Side-chain replacements in an antibody Fv modelled against a Streptomyces ricin B lectin domain-containing protein

The surface that the binder covers is a patch of β-strands and adjoining loops on a ricin B lectin domain-containing protein from Streptomyces. It mixes aromatic and aliphatic side chains with polar and charged ones. All structures and outcomes described here are computed, and none is measured.

Target sequence: MSNGVLSTYAATGSYVMVNYYRASGGSLTARLGHERNGTNSWWAYENMSTVPRHYSQQRSLTASCSVIIGKLYTSSGATYATPPVDPC

Starting antibody Fv: VH: QVQLVQSGAEVKKPGASVKVSCKGSGYTSNEFIIHWVRQAPGQRLEWIGEIFPILGTPKYNQKFKGRVTLTVDISASTAYMELSSLRSEDTAVYYCAREDFPLGPGNALDIWGQGTLVTVSS VL: DVVMTQSPLSLPVTPGEPASISCRSSQSLVDSNGNNYLNWYLQKPGQSPQLLIYGASNRASGVPDRFSGSGSGTDFTLKISRVEAEDVGVYYCMQAYHDTPTFGQGTKVEIK

The two are predicted to dock like this:
């Protein structure tokens, strides 16, 4: 992603945090999310128009050693993903 | 274990510039933001700006518009704050502080440098 | 800029007694997902600020459990259940939600 850095943190598959530091760009409405075993889970849309700014969301998950992919999904339909994270 | 160590105290005349360094050590990743905050005698903390070392992108408090420059030397693990056109009211302790991505929502400053006293006197 | 207002500004306490500090923001600090961007710091005499509470209610690493934070939106509270001598200093709230992060005036906690 040219406008920022998207990253994923996880611990033993019972916890995930997805971070997006947005450095530049105009108006943006987007949601952070993650994928595990082909299933997407999303947080609510938020206004990410303020730049530069660190946007972050976290939640508890059912424990699993499956890889987790952090995601950013824009209201215009674009999807960005982190490399897979091995939580174990 | 993570530490931020700042350069020593400075005495400057009005109109001069000062450059304060902030050297980090003990990092486990480079996903953090360096903030600068000052405290004039008897006053509250005042945010100056921030810089993300990976992208080199600064953000400034508009109060300091045109007088402050934030930079990073990634190879030296050192952030710098330069404040120009100094005035007597710029006399303060200047802190660097880290915002760590894994800490999560809240954008808190979890590690602070020891502070650098800058005295501006005629 | 978002104005952060602390109360009281001076708080003399007896060791072992509770203390409570209020912080009010001129604008909401909660995002659409329920996260509050309100942080608390302690500046002990002669020292740099140190993080106590982040995200309104989460204790930073190494912070004793006698410190707790609460509140959402515009009204926040820091409580110390039993004040100890090492708790003296100036407490600051800080908002990090809006464009320019801003701090409260500080609350000086001292032993009487």
């Amino acid at each position: 992603m040219s406008n920022g850095v998207l990253s994923t943190y996880a611990a033993t598959g019972s916890y995930v945090m997805v971070n997006y530091y947005r450095a530049s760009g105009g108006s943006l409405t987007a949601r952070l999310g993650h994928e595990r075993n082909g299933t997407n889970s999303w947080w609510a849309y938020e206004n990410m128009s303020t730049v530069p700014r660190h946007y972050s969301q976290q939640r508890s998950l059912t424990a699993s050693c499956s890889v987790i992919i952090g995601k950013l999904y824009t209201s215009s339909g674009a999807t960005y993903a982190t490399p897979p994270v091995d939580p174990c | 274990q993570v530490q931020l160590v700042q350069s020593g105290a400075e005495v400057k005349k009005p109109g001069a510039s000062v450059k304060v360094s902030c050297k980090g050590s003990g990092y486990t990743s480079n996903e953090f933001i360096i903030h600068w905050v000052r405290q004039a005698p008897g006053q509250r903390l005042e945010w100056i700006g921030e810089i993300f070392p990976i992208l080199g992108t600064p953000k400034y408090n508009q109060k300091f518009k045109g007088r402050v420059t934030l930079t990073v030397d990634i190879s030296a693990s050192t952030a710098y704050m330069e404040l120009s056109s100094l005035r007597s009211e710029d006399t303060a302790v200047y802190y660097c502080a880290r915002e760590d991505f894994p800490l999560g929502p809240g954008n808190a400053l979890d590690i602070w440098g020891q502070g650098t006293l800058v005295t501006v006197s005629s | 800029d978002v104005v952060m207002t602390q109360s009281p500004l001076s708080l003399p306490v007896t060791p072992g007694e509770p203390a409570s500090i209020s912080c009010r923001s001129s604008q909401s600090l909660v995002d659409s997902n329920g996260n509050n961007y309100l942080n608390w710091y302690l500046q002990k005499p002669g020292q740099s600020p140190q993080l106590l509470i982040y995200g309104a209610s989460n204790r930073a690493s190494g912070v004793p459990d006698r410190f707790s934070g609460s509140g959402s939106g515009t009204d926040f509270t820091l409580k110390i259940s039993r004040v100890e001598a090492e708790d003296v200093g100036v407490y600051y709230c800080m908002q990090a939600y809006h464009d320019t992060p801003t701090f409260g005036q500080g609350t000086k906690v001292e032993i009487k």

Numbering runs sequentially along each chain. In the starting design, the heavy-chain loops lie over target Tyr9, Tyr21, Pro52 and His54, while the light-chain loops reach target Trp43 to Glu46, Arg53 and Gln57. Each step makes its replacements in the running best and is compared with it.

Step 1. The predicted outcome of heavy-chain p.Thr57Val/p.Gly104Trp is a more stable complex with the target. In CDR-H3, Gly104 only grazes target Met17, His54 and Ser56, whereas tryptophan lies against target Met17, Ser56, Gln57 and Gln58 and hydrogen-bonds to the Ser56 backbone. In CDR-H2, Val57 keeps the threonine's contact with target Pro52 but loses Ala23. Elsewhere, heavy-chain Glu31 trades a hydrogen bond to target Tyr9 for one to Tyr21. The large indole plausibly covers surface that glycine leaves bare, although the effects of the two replacements cannot be separated. Both are carried forward.

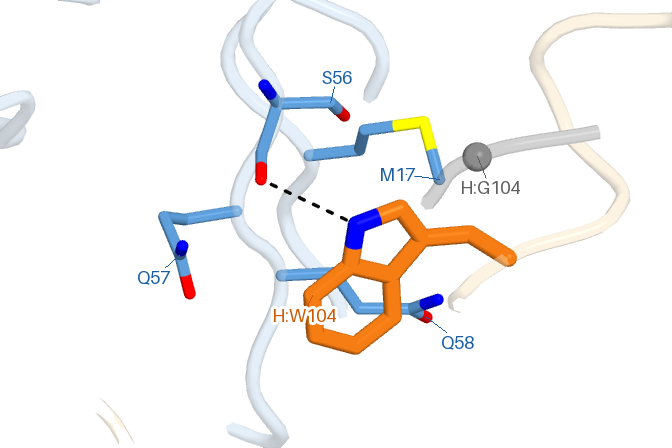
Heavy-chain p.Gly104Trp beside target Met17, Ser56, Gln57 and Gln58, with the old side chain in gray, the new one in orange and target residues in blue. These views use one predicted model apiece and draw its polar contacts as dashes; some don't hold up in repeat predictions, and the text doesn't count them.

Step 2. The heavy-chain p.Lys59Val variant loses much of its predicted affinity. Lys59, in CDR-H2, rests on target Pro52, with its positive charge near that of target Arg53. Valine removes this like-charge pairing and contacts Arg53, but the binder shifts, parting heavy-chain Glu31 from target Tyr21 and heavy-chain Phe52 from target Pro52. New contacts from heavy-chain Ile33 and Glu50 to target Tyr21 apparently do not compensate. The reach of lysine may matter more than the repulsion it brings, and it is retained.

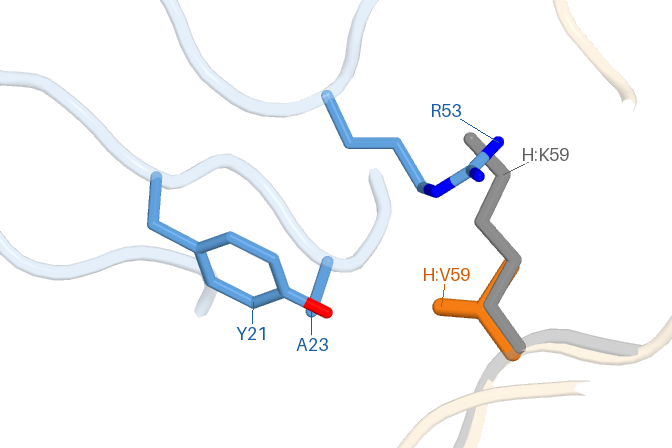
Heavy-chain p.Lys59Val with target Tyr21, Ala23 and Arg53, the earlier binder overlaid on the new pose.

Step 3. Relative to the running best, heavy-chain p.Glu31Leu is predicted to make a poorer binder. Glu31, in CDR-H1, hydrogen-bonds to target Ser7 and Tyr21 and also leans on the tyrosine. Leucine makes only glancing contact with target Val5 and Ser7, and heavy-chain Phe52 loses target Pro52 and Arg53. The hydroxyl groups on this part of the target probably favor a hydrogen-bond acceptor, which the leucine side chain lacks. Glutamate stays.

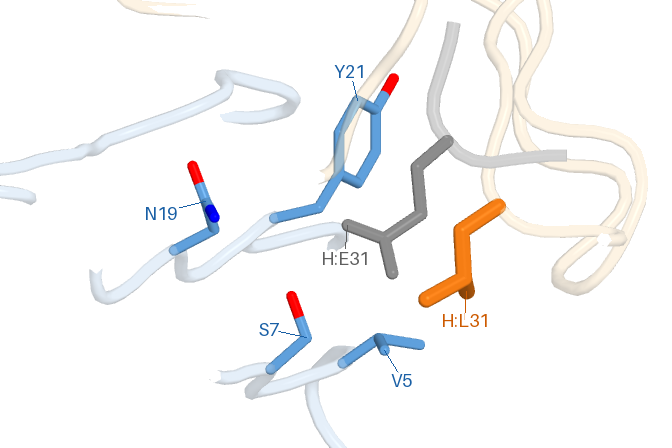
Heavy-chain p.Glu31Leu with target Val5, Ser7, Asn19 and Tyr21.

Step 4. When heavy-chain p.Ile54Pro/p.Trp104Ala is put into the binder, computed affinity falls sharply. In the running best, Ile54 of CDR-H2 sits against target Val5 and Tyr21, and Trp104 covers target Met17 and Ser56 to Gln58. The variant cannot be placed reliably on the target, so its contacts are unknown. Alanine removes the indole and proline may distort CDR-H2, and either could account for the loss. Neither is kept.

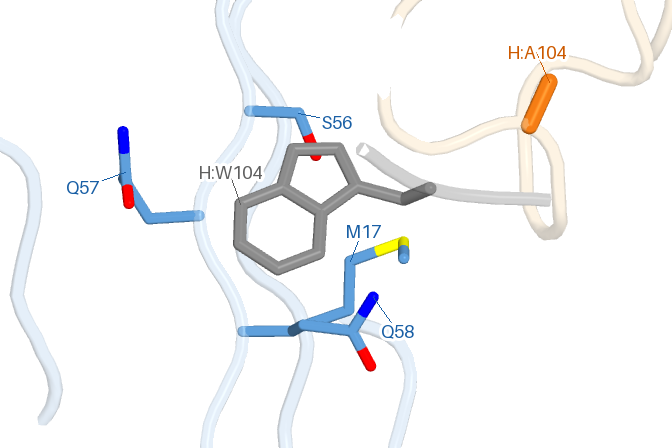
Heavy-chain p.Trp104Ala, overlaid on the earlier design's pose, with target Met17, Ser56, Gln57 and Gln58.

Step 5. Carrying heavy-chain p.Ile54Glu/p.Trp104Gly, the binder is expected to attach far less firmly. Glu54 scarcely reaches target Val5 and gives up the isoleucine's contact with Tyr21. Gly104 merely skims target Met17, Ser56 and Gln58, without the hydrogen bond to the Ser56 backbone. Loss of nonpolar packing at both sites is a likely cause, although the share of each is unresolved. The running best is unchanged.

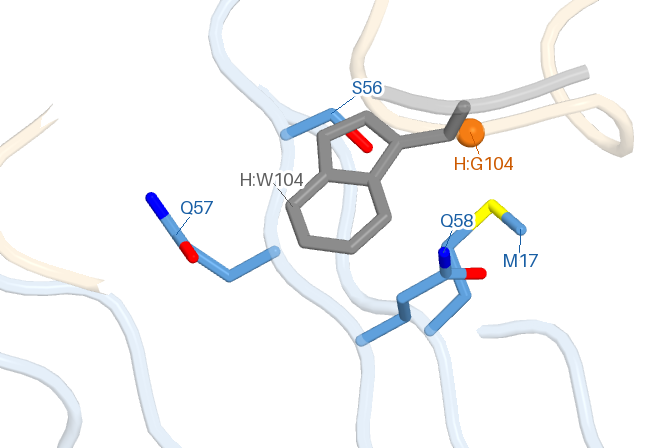
Heavy-chain p.Trp104Gly with target Met17, Ser56, Gln57 and Gln58.

Step 6. When introduced into this binder, light-chain p.Asp99Asn has essentially no effect on predicted binding. Asp99, in CDR-L3, brushes target Thr50, and asparagine settles more closely against it. The side chains are similar in size, and the result suggests that neither the charge nor the closer contact matters much here. The replacement is not carried forward.

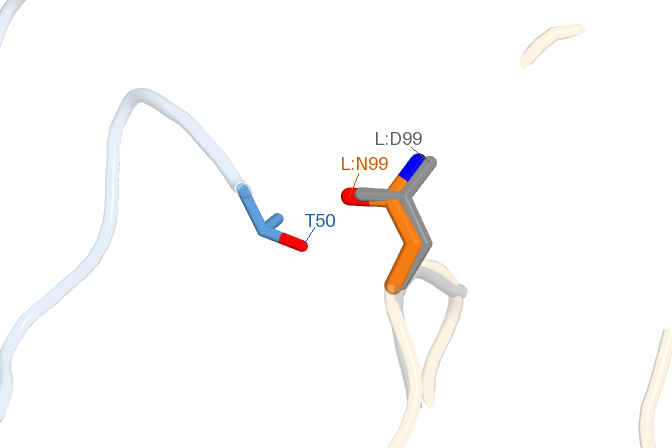
Light-chain p.Asp99Asn with target Thr50.

Step 7. The modelled outcome of heavy-chain p.Leu55Gln is a much less stable complex. Leu55, in CDR-H2, lies against target Tyr21 and Ala23, whereas the glutamine variant has no dependable binding position. An aromatic ring and a methyl group presumably suit leucine better than an amide, which is costly to shield from water without hydrogen-bond partners. Leucine is retained.

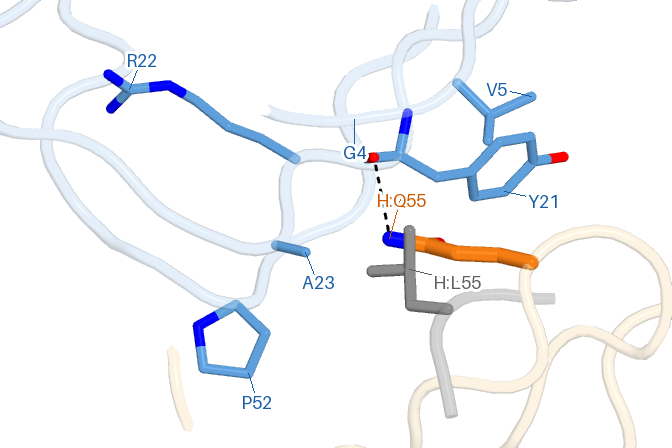
Heavy-chain p.Leu55Gln with target Gly4, Val5, Tyr21, Arg22, Ala23 and Pro52.

Step 8. The light-chain p.Asn35Tyr variant suffers a large loss of predicted affinity. Asn35, in CDR-L1, hydrogen-bonds to target Gln57, which light-chain Asp31 and Asn33 also contact. How the variant sits on the target is uncertain, but a tyrosine ring may both break the amide pairing and crowd these neighbors. Asparagine stays.

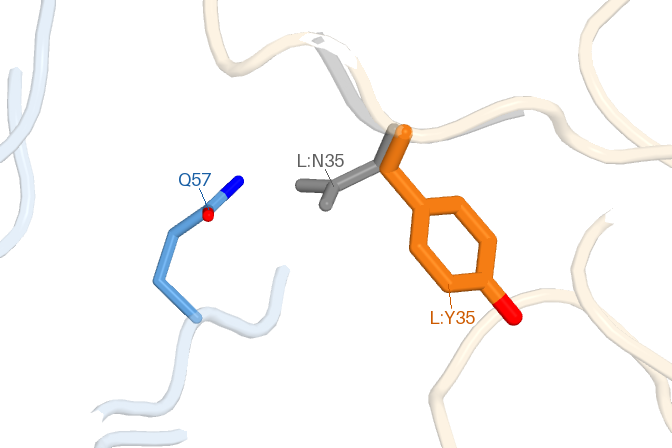
Light-chain p.Asn35Tyr, overlaid on the earlier design's pose, with target Gln57.

Step 9. Relative to the running best, heavy-chain p.Trp104Lys/light-chain p.Tyr97Phe is predicted to make a far poorer binder. No trustworthy arrangement of the complex emerges. Lysine is long but lacks the flat face that tryptophan lays over target Met17 and Ser56 to Gln58. Tyr97, in CDR-L3, hydrogen-bonds to target Arg53 through its own backbone, as phenylalanine could in principle do. This makes the lysine the likelier cause, although the step does not isolate it. Both replacements are dropped.

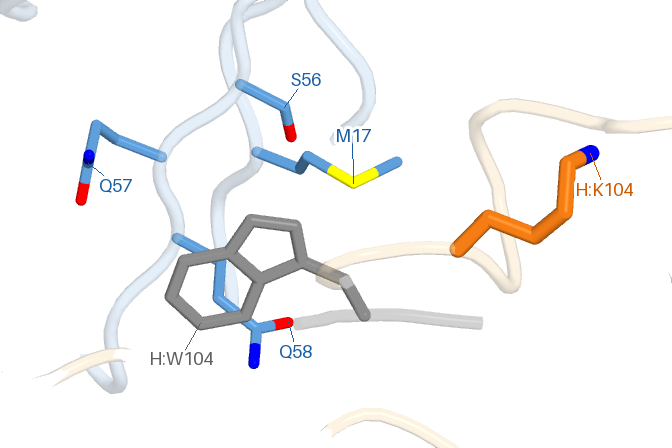
Heavy-chain p.Trp104Lys with target Met17, Ser56, Gln57 and Gln58.

Step 10. When light-chain p.Ser32Leu is put into the binder, predicted affinity falls. Ser32, in CDR-L1, hydrogen-bonds to the backbone of target Tyr45, a residue that leucine hardly touches. The larger side chain seems to sacrifice a polar contact without gaining useful packing in return, and serine is kept.

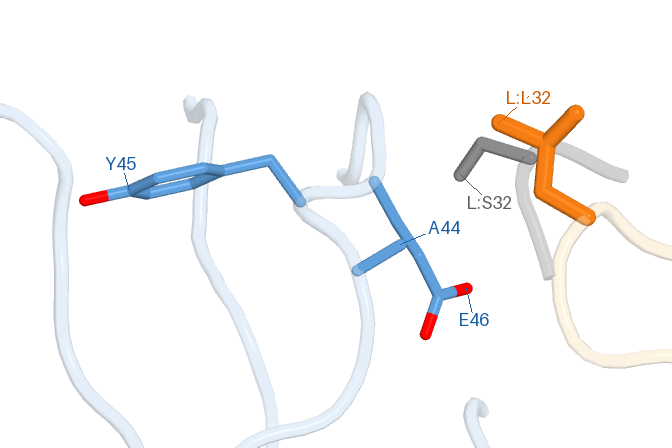
Light-chain p.Ser32Leu with target Ala44, Tyr45 and Glu46.

Step 11. Carrying heavy-chain p.Pro102Arg, the binder is expected to attach more firmly. In the running best, Pro102 of CDR-H3 has only marginal contact with target Tyr15 and Met17, whereas arginine lies against target Tyr9. Nearby, heavy-chain Trp104 gains a further hydrogen bond to target Ser56, and heavy-chain Phe101 loses target Met17. Arginine often pairs well with aromatic rings through stacking or cation–π attraction, and removing proline may also let the loop adjust. Arg102 enters the running best.

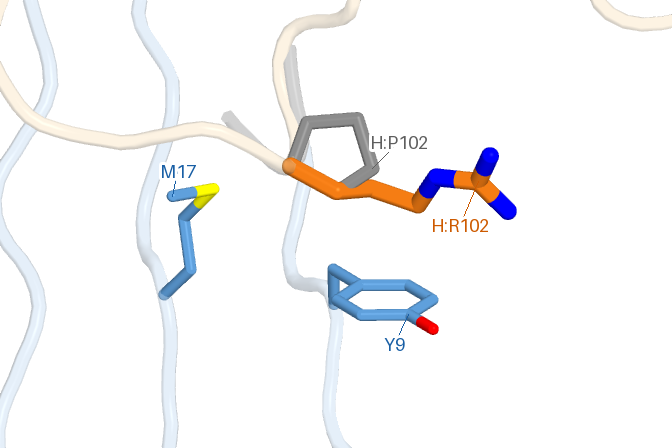
Heavy-chain p.Pro102Arg with target Tyr9 and Met17.

Step 12. When introduced into this binder, heavy-chain p.Trp104Pro severely impairs predicted binding. Tryptophan spans target Met17 and Ser56 to Gln58 and hydrogen-bonds to Ser56, while the proline variant cannot be positioned with confidence. Proline may bend the loop unfavorably. However, the variants containing alanine, glycine or lysine here also fare badly, so loss of the indole is the simplest shared explanation. Trp104 stays.

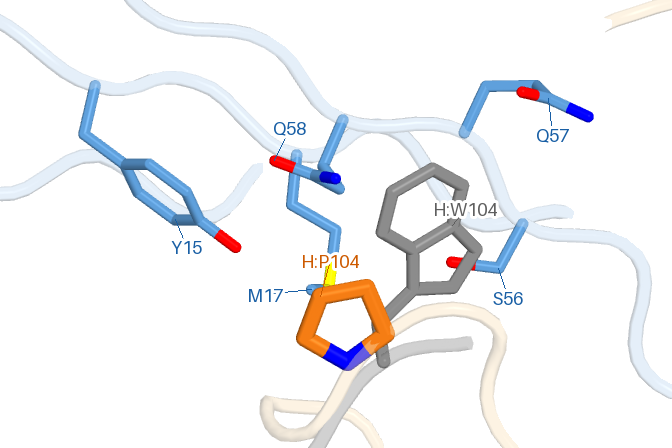
Heavy-chain p.Trp104Pro with target Tyr15, Met17, Ser56, Gln57 and Gln58.

Step 13. The computed outcome of heavy-chain p.Phe52Leu is a strongly destabilized complex. The phenylalanine, in CDR-H2, rests against target Pro52 and Arg53, and the leucine variant yields no reliable contacts for comparison. Since both side chains are hydrophobic, the site probably depends on the size or flat face of the ring. Phenylalanine is retained.

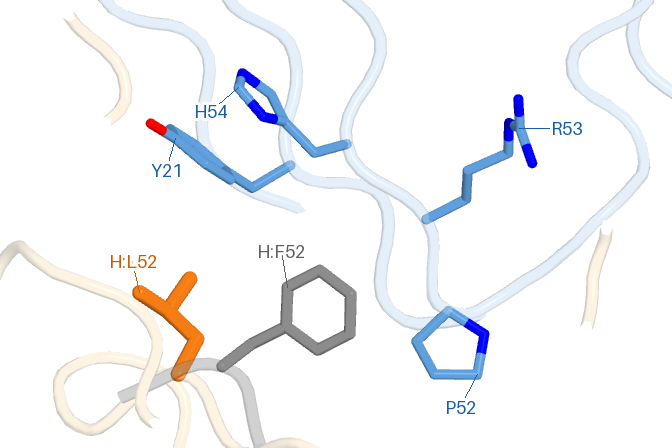
Heavy-chain p.Phe52Leu with target Tyr21, Pro52, Arg53 and His54.

Step 14. The light-chain p.Asn33Trp variant loses a great deal of modelled affinity. Asn33, in CDR-L1, nestles against target Trp43, Ala44 and Gln57 and hydrogen-bonds to the Ala44 backbone. The placement of the variant is unresolved, but an indole is probably too bulky for a site that a small amide already fills. The replacement is discarded.

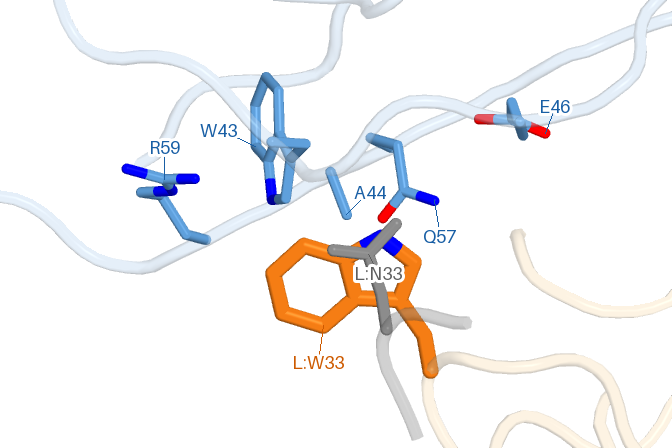
Light-chain p.Asn33Trp with target Trp43, Ala44, Glu46, Gln57 and Arg59.

Step 15. Relative to the running best, heavy-chain p.Asn107His is predicted to make a better binder. Asn107, in CDR-H3, has no persistent target contact at this stage, whereas histidine hydrogen-bonds to target Arg53 and lies against His54. The backbone of light-chain Ala96 also gains a hydrogen bond to target Arg53, and heavy-chain Phe101 regains target Met17, although heavy-chain Trp104 loses a hydrogen bond to target Ser56. The imidazole plausibly suits this site by combining a packing surface with polar nitrogens. His107 is kept.

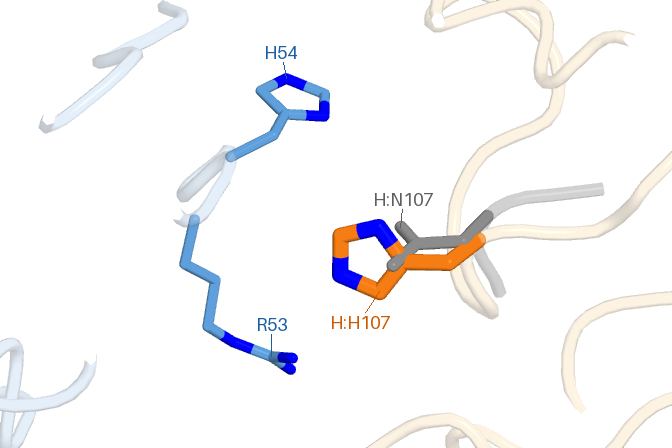
Heavy-chain p.Asn107His with target Arg53 and His54.

The best design overall carries heavy-chain p.Thr57Val/p.Pro102Arg/p.Gly104Trp/p.Asn107His and an unchanged light chain. It is predicted to bind far better than the starting design, and its interface is modelled with confidence.

Final antibody Fv: VH: QVQLVQSGAEVKKPGASVKVSCKGSGYTSNEFIIHWVRQAPGQRLEWIGEIFPILGVPKYNQKFKGRVTLTVDISASTAYMELSSLRSEDTAVYYCAREDFRLWPGHALDIWGQGTLVTVSS VL: DVVMTQSPLSLPVTPGEPASISCRSSQSLVDSNGNNYLNWYLQKPGQSPQLLIYGASNRASGVPDRFSGSGSGTDFTLKISRVEAEDVGVYYCMQAYHDTPTFGQGTKVEIK

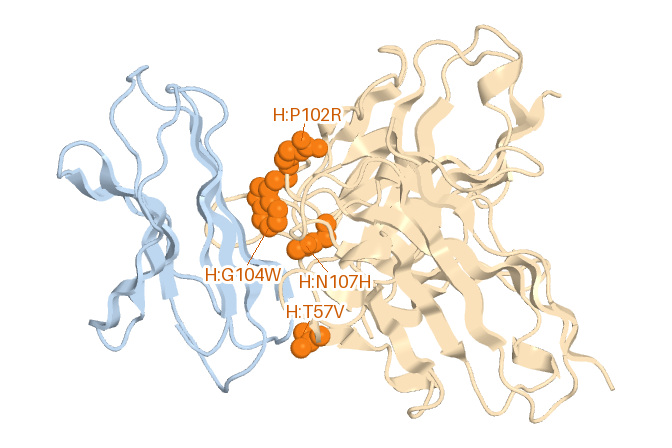
The whole final complex, with the target in pale blue, the binder in pale orange and the side chains that differ from the start as orange spheres.

Against this target, the predictions favor large CDR-H3 side chains with flat groups that cover the strands: heavy-chain Trp104 over target Met17, Ser56 and Gln58, Arg102 on target Tyr9, and His107 at target Arg53 and His54. In CDR-H2 they favor aromatic Phe52 and long Lys59 against target Pro52, and nonpolar Leu55 against target Tyr21. Heavy-chain Ile54 and Val57 add nonpolar contacts, although neither is tested alone. Hydrogen-bonding side chains are preferred at heavy-chain Glu31, facing target Ser7 and Tyr21, and small polar ones at light-chain Ser32, Asn33 and Asn35, facing the target's loop backbone and Gln57. The predictions argue against putting bulky or hydrophobic residues at these polar positions, removing the rings at heavy-chain 52 and 104, making heavy-chain 55 polar, or shortening heavy-chain Lys59 merely because a like charge lies nearby.